Engineer: The binder covers a strand near the N-terminus of dihydroneopterin aldolase from Maricaulis, along with neighbouring loops and part of a helix.

The target sequence is: MSMIEIEVVGLQMDAALGIHSFELDSRQTILIDVKIQLSGMPQQDSIHETASYDDIADTVRRVIDARHYNLAETLCVTIAEALKALQHVHEVTVAVTKSPRTVACKSVVARVTL

The starting minibinder, 73 residues long, is: DEVKLSKYEIKLIKNFVRAAKKYGGKWIITIYLESPEVLEKFKELAREEAKKHGVNVSVEEKEDNTLRVTISN

The two are predicted to dock like this:
């Protein structure tokens, strides 16, 4: 079977994330990595039904902008669920990388495969 | 005698290049192509589109007429 795998590495977004914000508009810069395996797509007849690359980036932005997330894990799963719902998606892996504000480590990564 | 990319393949790489330009990041497609001749045409178009939009491209051939194209801005 023919397969297309699409990866986006280092998509930079600002997100309302974390529990230590005293203001609702405090945002963090995060990095998003996405890997999507599409299936059932080798034929030209369904070209207009295929998720576009704009759909990937727009979906990620829409999920991020939809609400405040307390945990990176929740944001990560929510992005993955939205991307999994796109047409012809067989498998999706999402990673969210952030810098922690209150602990001594360089970055935190939440990763999920659906 | 004439080998041509499908409309899907053309749209795929053009939109891929535009997304990399618009959103940044590193965009990677791994795609199975139907023949070595189609594979070469896909590589040519990817390089042309990347140059046209001023983005970087690298192309790695994999087994079974599979191509990995990486585009970054």
């Amino acid at each position: 079977m023919s397969m297309i795998e699409i990866e986006v590495v280092g998509l930079q977004m600002d997100a309302a994330l974390g529990i230590h914000s005293f203001e609702l508009d405090s945002r963090q810069t995060i990095l998003i990595d996405v890997k999507i395996q599409l299936s059932g797509m080798p034929q030209q007849d369904s070209i207009h039904e295929t998720a576009s690359y704009d759909d990937i980036a727009d979906t990620v932005r829409r999920v991020i902008d939809a609400r405040h997330y307390n945990l990176a894990e929740t944001l990560c799963v929510t992005i993955a669920e939205a991307l999994k719902a796109l047409q012809h998606v067989h498998e999706v892996t999402v990673a969210v990388t952030k810098s922690p504000r209150t602990v001594a480590c360089k970055s935190v990564v939440a990763r999920v495969t659906l | 005698d004439e080998v041509k990319l499908s409309k899907y393949e053309i749209k795929l790489i053009k939109n891929f290049v535009r997304a990399a330009k618009k959103y940044g990041g590193k965009w990677i497609i791994t795609i199975y192509l139907e023949s070595p001749e189609v594979l070469e045409k896909f590589k040519e178009l990817a390089r042309e589109e990347a140059k046209k939009h001023g983005v970087n491209v690298s192309v790695e051939e994999k087994e079974d007429n599979t191509l990995r194209v990486t585009i970054s801005n």

How do they fit together?

Analyst: Every structure here is computed, and every verdict on binding comes from a prediction, with nothing measured. The binder's first strand pairs with the target's strand, forming backbone hydrogen bonds from K26, I28 and T30 to target V9, E7 and E5. Binder W27 lies against target V8 and Y53, and binder I31 against target I4. From the binder's first helix, Y8 and L12 reach target I4, while L12, N15 and F16 meet target Y53. Binder Y23 hydrogen-bonds to target D54 and D58.

Engineer: With that as the baseline, what does Y8F+K22R in the first helix do?

Analyst: The modelled interface holds about level, so the baseline stays. Without its hydroxyl, the ring at binder position 8 still meets target I4 and M41 and adds Y53. Binder R22 forms a salt bridge with target D58, where lysine only grazed D54. The extra contacts bring no clear net benefit.

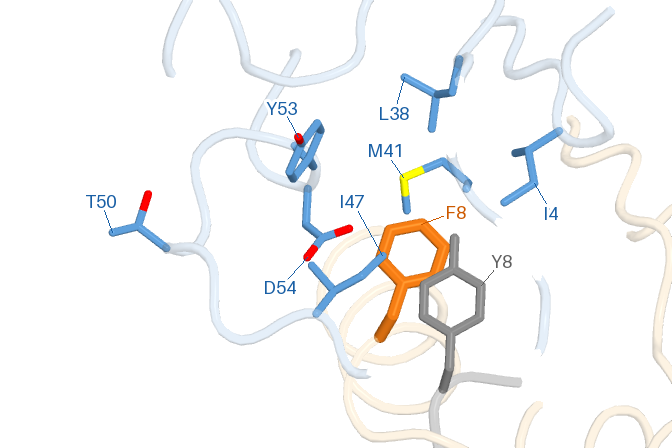
Y8F is shown near target I4, M41 and Y53, with the old side chain gray, the new one orange and target residues blue. Here and below, any dashes link polar atoms that lie close in one sampled model; the text follows the consensus of the predictions, so the two can differ.

Engineer: And Y8F+Y32F, which also alters the first strand?

Analyst: It performs much like the baseline and is not kept. Binder F8 retains target I4 and M41 and adds P42 and Y53. Binder Y32 only brushed target S2 and M3, and F32 brushes just M3. Neither hydroxyl appears essential.

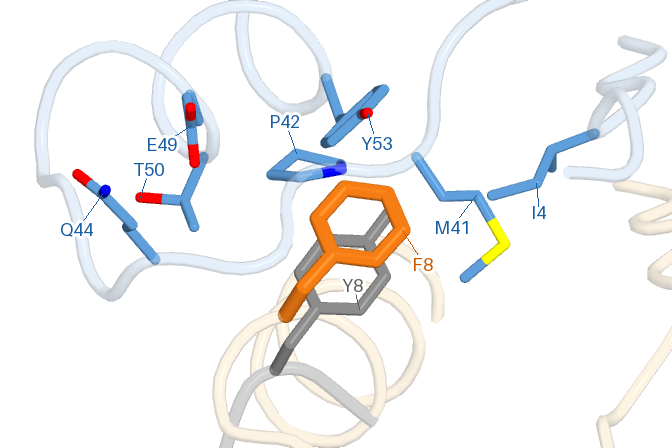
Y8F is shown with target I4, M41, P42 and Y53.

Engineer: What about G25L, in the loop leading into that strand?

Analyst: This variant underperforms in silico. Binder G25 made glancing contact with target V9 and G10, and with leucine the binder cannot be placed reliably. A bulky side chain may crowd the loop, but there are no dependable new contacts to confirm that.

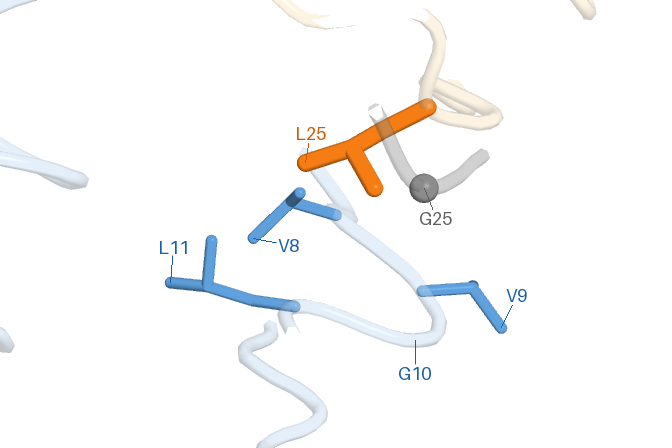
G25L is shown beside target V8, V9, G10 and L11.

Engineer: How does F16M, in the first helix, fare?

Analyst: The modelled interface improves, and F16M enters the baseline. Both phenylalanine and methionine rest against target Y53, so the contacts alone do not explain the gain. A flexible, nonpolar methionine may adapt to that ring better than a rigid phenylalanine does.

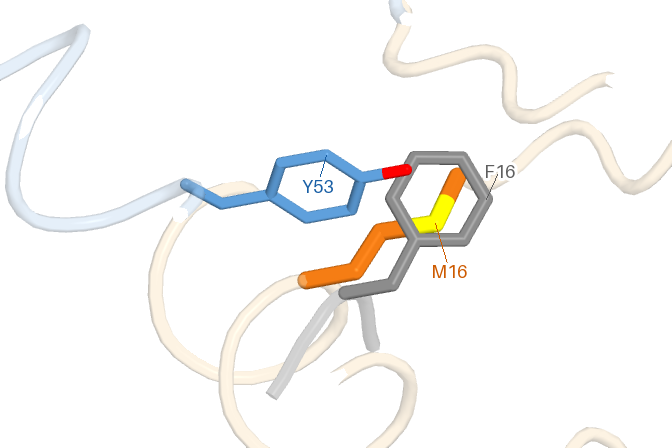
F16M is shown next to target Y53.

Engineer: What happens with S6G+I29V, in an early loop and the first strand?

Analyst: The modelled interface deteriorates, and the pair is dropped. Binder S6 had no consistent target contact, while I29 leaned on target Y53. The variant has no trustworthy bound arrangement. Glycine loosens a backbone and valine shortens a side chain, but their effects cannot be separated here.

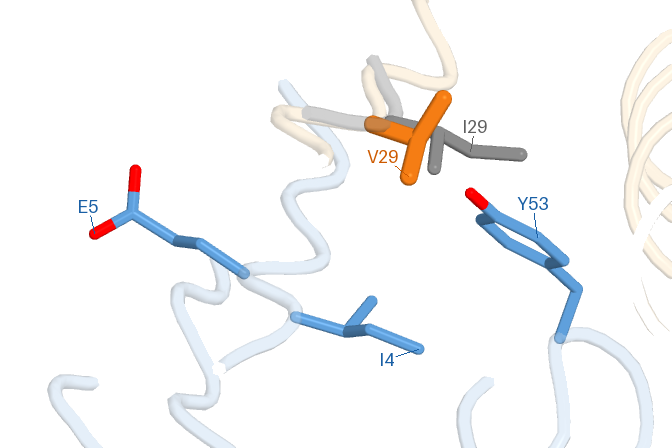
I29V is shown with target I4, E5 and Y53.

Engineer: And K26H+I28V, both on the first strand?

Analyst: That pair underperforms badly in silico. Binder K26 and I28 made backbone hydrogen bonds to target V9 and E7, and the isoleucine side chain also lay along E7. The binder's placement now becomes uncertain. The strand pairing may be disturbed, through either substitution or both.

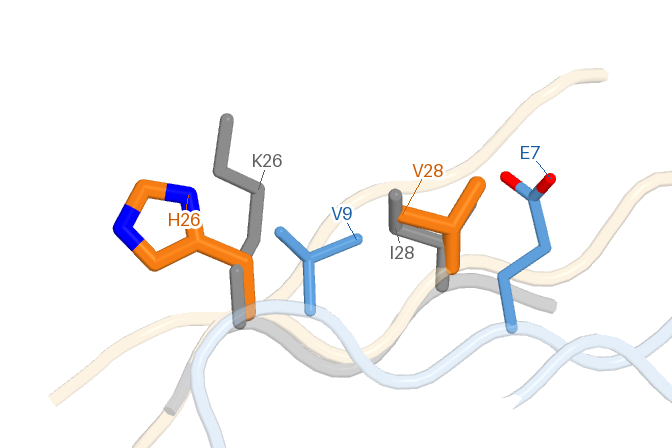
K26H+I28V is shown opposite target E7 and V9.

Engineer: What does I29V+Y32P do on the same strand?

Analyst: The modelled interface improves greatly, and both join F16M in the baseline. Binder V29 keeps isoleucine's contact with target Y53 and adds I6. Binder P32 settles against target S2, which tyrosine only skimmed. Binder Y23 also picks up a hydrogen bond to target D54, while binder L12 and W27 lose target Y53 and A57, respectively. The smaller side chains may let the strand seat better, though neither earns the credit alone. I29V also accompanied S6G, so its partner evidently matters.

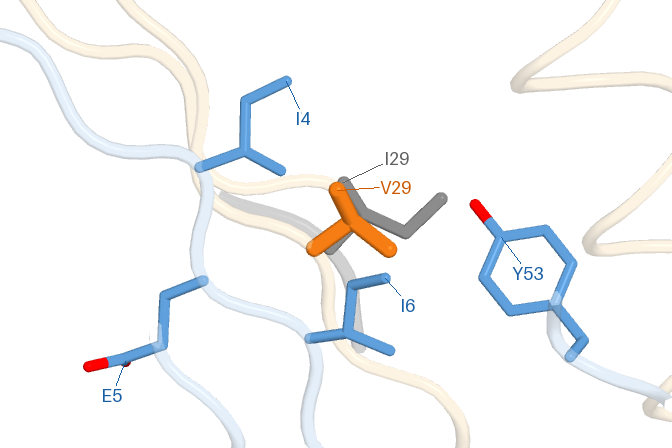
I29V is shown among target I4, E5, I6 and Y53.

Engineer: How about M16W+I28V, one in the helix and one in the strand?

Analyst: The variant falls far below the baseline in silico. Binder W16 still meets target Y53, but binder V29 loses it. V28 keeps the backbone bond to target E7 while giving up isoleucine's side-chain contact there, and binder Y23 loses its bond to target D54. Crowding by tryptophan and valine's shorter reach are both plausible causes.

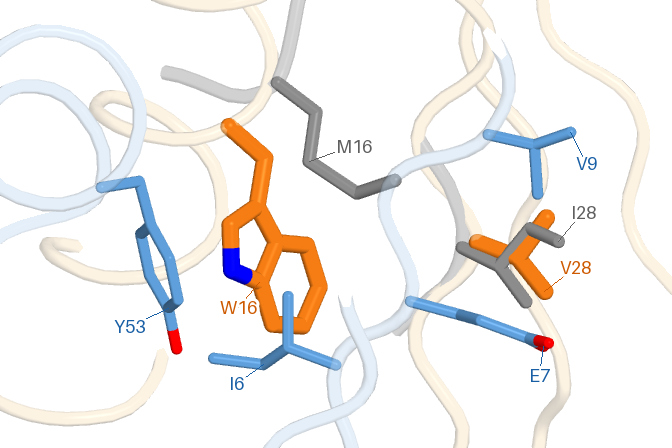
M16W+I28V is shown with target I6, E7, V9 and Y53.

Engineer: What comes of Y8H+Y23F, at opposite ends of the first helix?

Analyst: Here the modelled interface deteriorates. Binder H8 contacts target M41, whereas Y8 in this baseline only grazes D45. Binder F23 stays against target A57 but, lacking a hydroxyl, loses the hydrogen bonds to D54 and D58. Binder V29 also parts from target I6 and Y53. The lost bonds may matter, although Y8H could contribute.

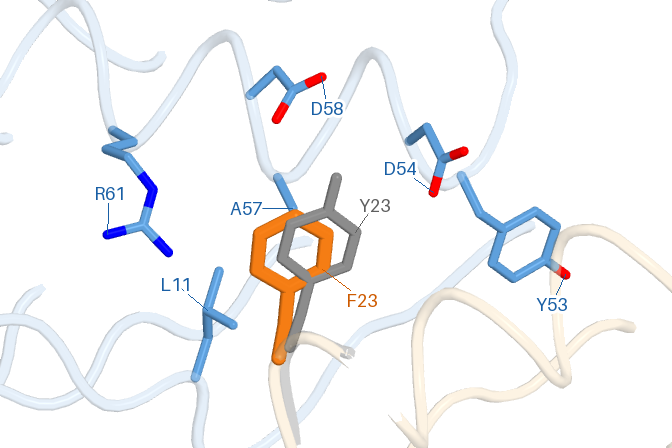
Y23F is shown near target D54, A57, D58 and R61.

Engineer: And Y23F+T30Y, with the second substitution on the strand?

Analyst: It underperforms in silico by a wide margin. Binder Y30 preserves the backbone bond to target E5 and adds side-chain contact with it, while F23 again forfeits the bonds to target D54 and D58. Two setbacks suggest that the hydroxyl suits this acidic patch, but neither variant isolates Y23F.

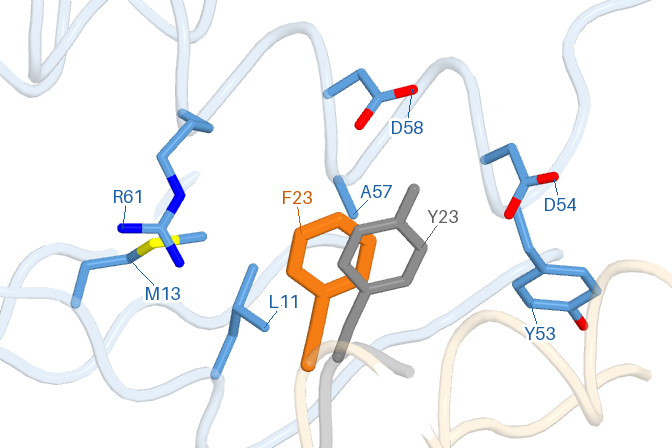
Y23F is shown with target L11, M13, D54, A57 and D58.

Engineer: What does the strand substitution V29Y do alone?

Analyst: The modelled interface deteriorates sharply. Valine touched target I6 and Y53, and tyrosine keeps only I6. Binder M16 and W27 also lose target Y53, and binder I31 loses target I4. Despite a few new contacts elsewhere, the large ring seems to wedge apart the hydrophobic centre of the interface.

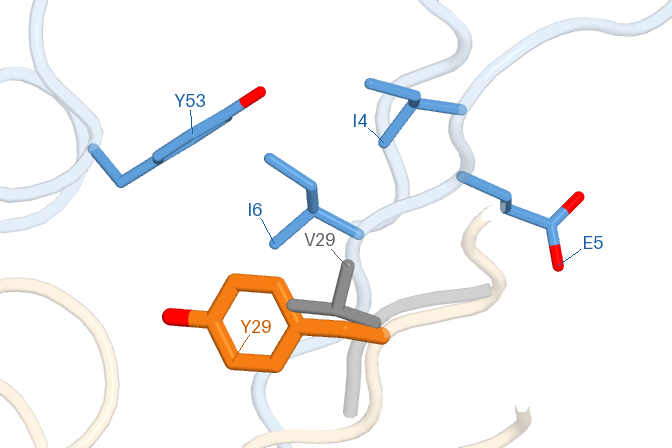
V29Y is shown among target I4, E5, I6 and Y53.

Engineer: And K11M, in the first helix?

Analyst: The prediction is essentially unchanged, and lysine stays. Neither side chain holds a lasting target contact in this baseline, so methionine's nonpolar surface apparently has little to cover. Binder N15 gains a contact with target T50, without evident benefit.

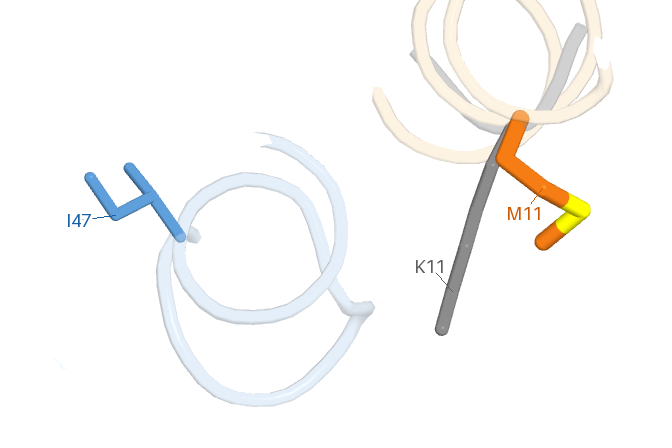
K11M is shown with target I47.

Engineer: How does R18H+V29W, in the helix and strand, compare?

Analyst: It underperforms heavily in silico. Binder R18 had a salt bridge to target D54, whereas the shorter, mostly neutral histidine finds no regular partner. Binder W29 still reaches target I6 and Y53, but binder A19 and W27 lose Y53. That resembles V29Y and hints again at crowding, though the missing salt bridge may share the blame.

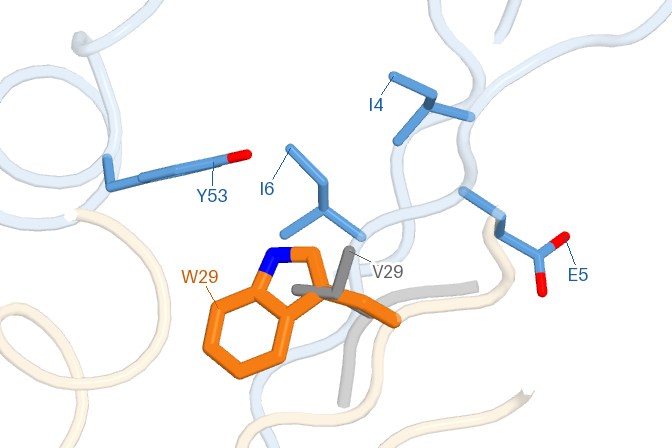
V29W is shown beside target I4, E5, I6 and Y53.

Engineer: What about G25A+W27H, where the loop joins the strand?

Analyst: This variant outperforms the baseline in silico, and both substitutions carry forward. Binder A25 rests on target L11, where glycine only skimmed V8, V9 and G10. Binder H27 keeps tryptophan's contact with target V8 but gives up Y53. The whole binder shifts: its K22 forms a salt bridge with target D58, and its Y23 leaves target D54 and gains L11 and M13. A methyl group may fit where leucine did not, and the smaller ring may permit the shift, but their contributions are unresolved.

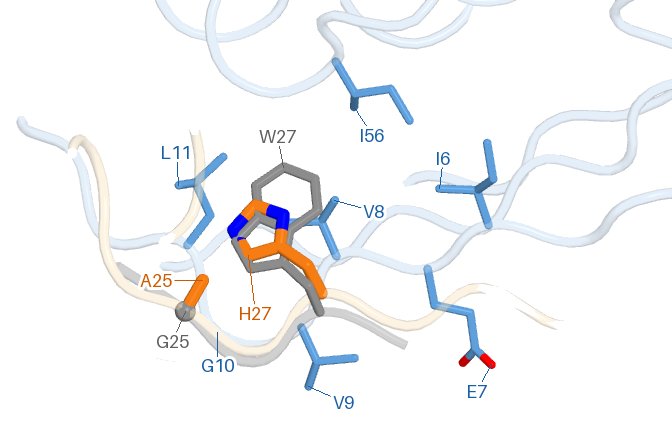
G25A+W27H is shown with target V8, V9, G10 and L11.

Engineer: What follows from reversing a strand charge with K26D?

Analyst: The modelled interface is about as good as before, so the baseline stands. Aspartate makes the same backbone hydrogen bond to target V9 as lysine. That bond uses no side-chain atoms, which probably explains the tolerance.

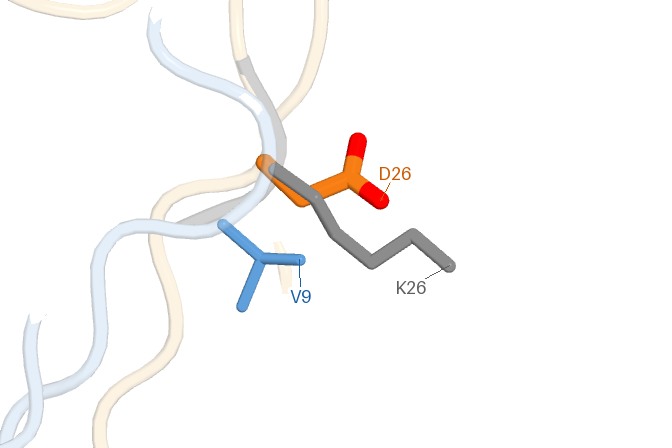
K26D is shown opposite target V9.

Engineer: And P32D, farther along the strand?

Analyst: It roughly ties in silico, and proline is retained. Binder P32 now lies against target S2, M3, I4 and M41. Aspartate keeps only M3 but adds hydrogen bonds to its backbone, including a backbone pairing. Elsewhere, binder K22 loses its salt bridge and Y23 loses target L11 and M13. The new bonds may offset those losses.

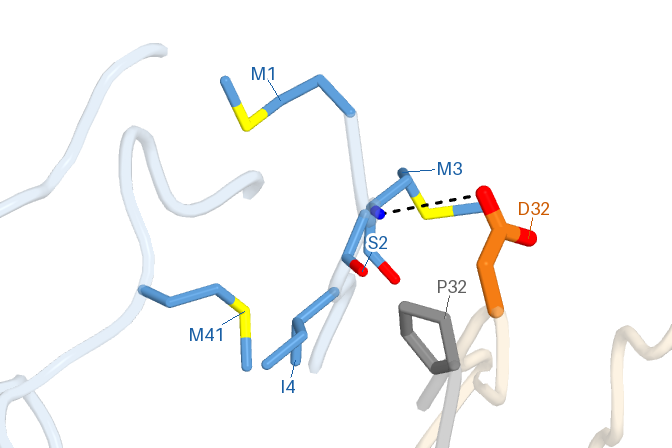
P32D is shown near target S2, M3, I4 and M41.

Engineer: What does A19D do in the first helix?

Analyst: Little changes in the predicted outcome, and alanine remains. Binder A19 has no persistent target contact in this baseline. Aspartate reaches target A57 but sits near the similarly charged D55, while binder N15 regains target Y53. Added contact and repulsion may cancel.

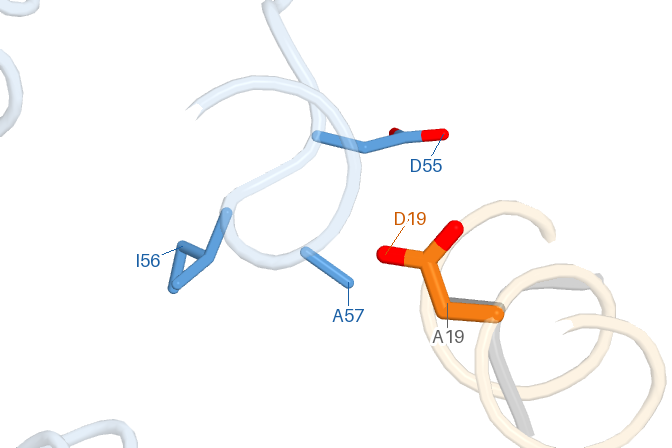
A19D is shown with target D55, I56 and A57.

Engineer: And I28R, on the strand?

Analyst: The modelled interface neither improves nor deteriorates appreciably, so isoleucine stays. Arginine preserves the backbone bond and side-chain contact with target E7 and adds a salt bridge to it, while binder P32 loses target M3. Salt bridges often yield little when water competes for the charges, which may apply here.

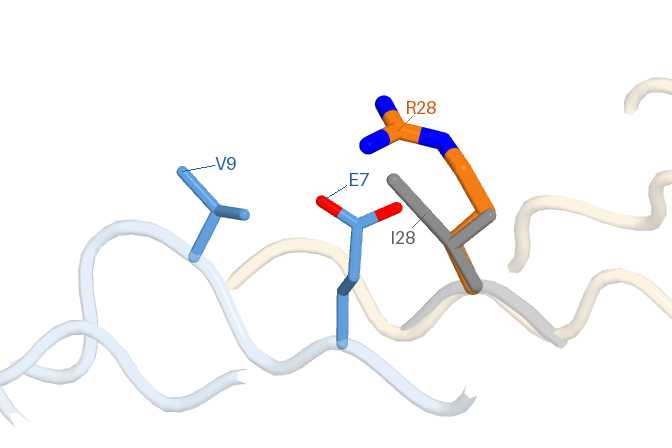
I28R is shown opposite target E7 and V9.

Engineer: Which design comes out best overall?

Analyst: The one carrying F16M+G25A+W27H+I29V+Y32P. It far outperforms the start in silico, and its interface is predicted with confidence.

Its sequence is: DEVKLSKYEIKLIKNMVRAAKKYGAKHIVTIPLESPEVLEKFKELAREEAKKHGVNVSVEEKEDNTLRVTISN

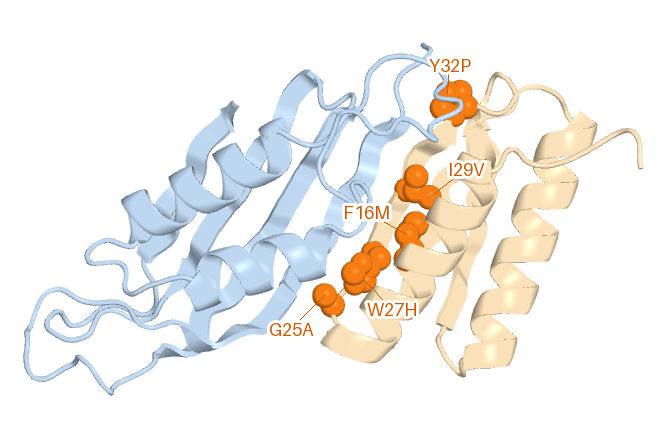
The whole final complex is shown with the target pale blue, the binder pale orange and the side chains that differ from the start as orange spheres.

Engineer: So what does this target want from a binder?

Analyst: The predictions favor a strand whose backbone at positions 26, 28 and 30 pairs with target V9, E7 and E5. Around it, they favor modestly sized side chains: alanine at 25 against target L11 together with histidine at 27 against V8, and valine at 29 together with proline at 32 by the target's N-terminus. The evidence for those is in pairs, and aspartate serves about as well at 32. Binder position 28 accepts isoleucine or arginine, both able to lie along target E7.

On the binder's helix, the predictions prefer methionine to phenylalanine at 16, and Y8 joins the strand's I31 in covering target I4. Tyrosine appears to suit position 23, with its ring among target L11, M13, A57 and R61 and its hydroxyl bonded to D58. Positive side chains at binder positions 18 and 22 complement the acidic patch at target D55 and D58.

The clearest things to avoid are leucine at binder position 25 and a large aromatic ring at 29. Tryptophan at 16, histidine at 18, phenylalanine at 23 and valine at 28 are also suspect, though each appears only alongside another substitution. An added contact or salt bridge is not enough by itself to improve predicted binding.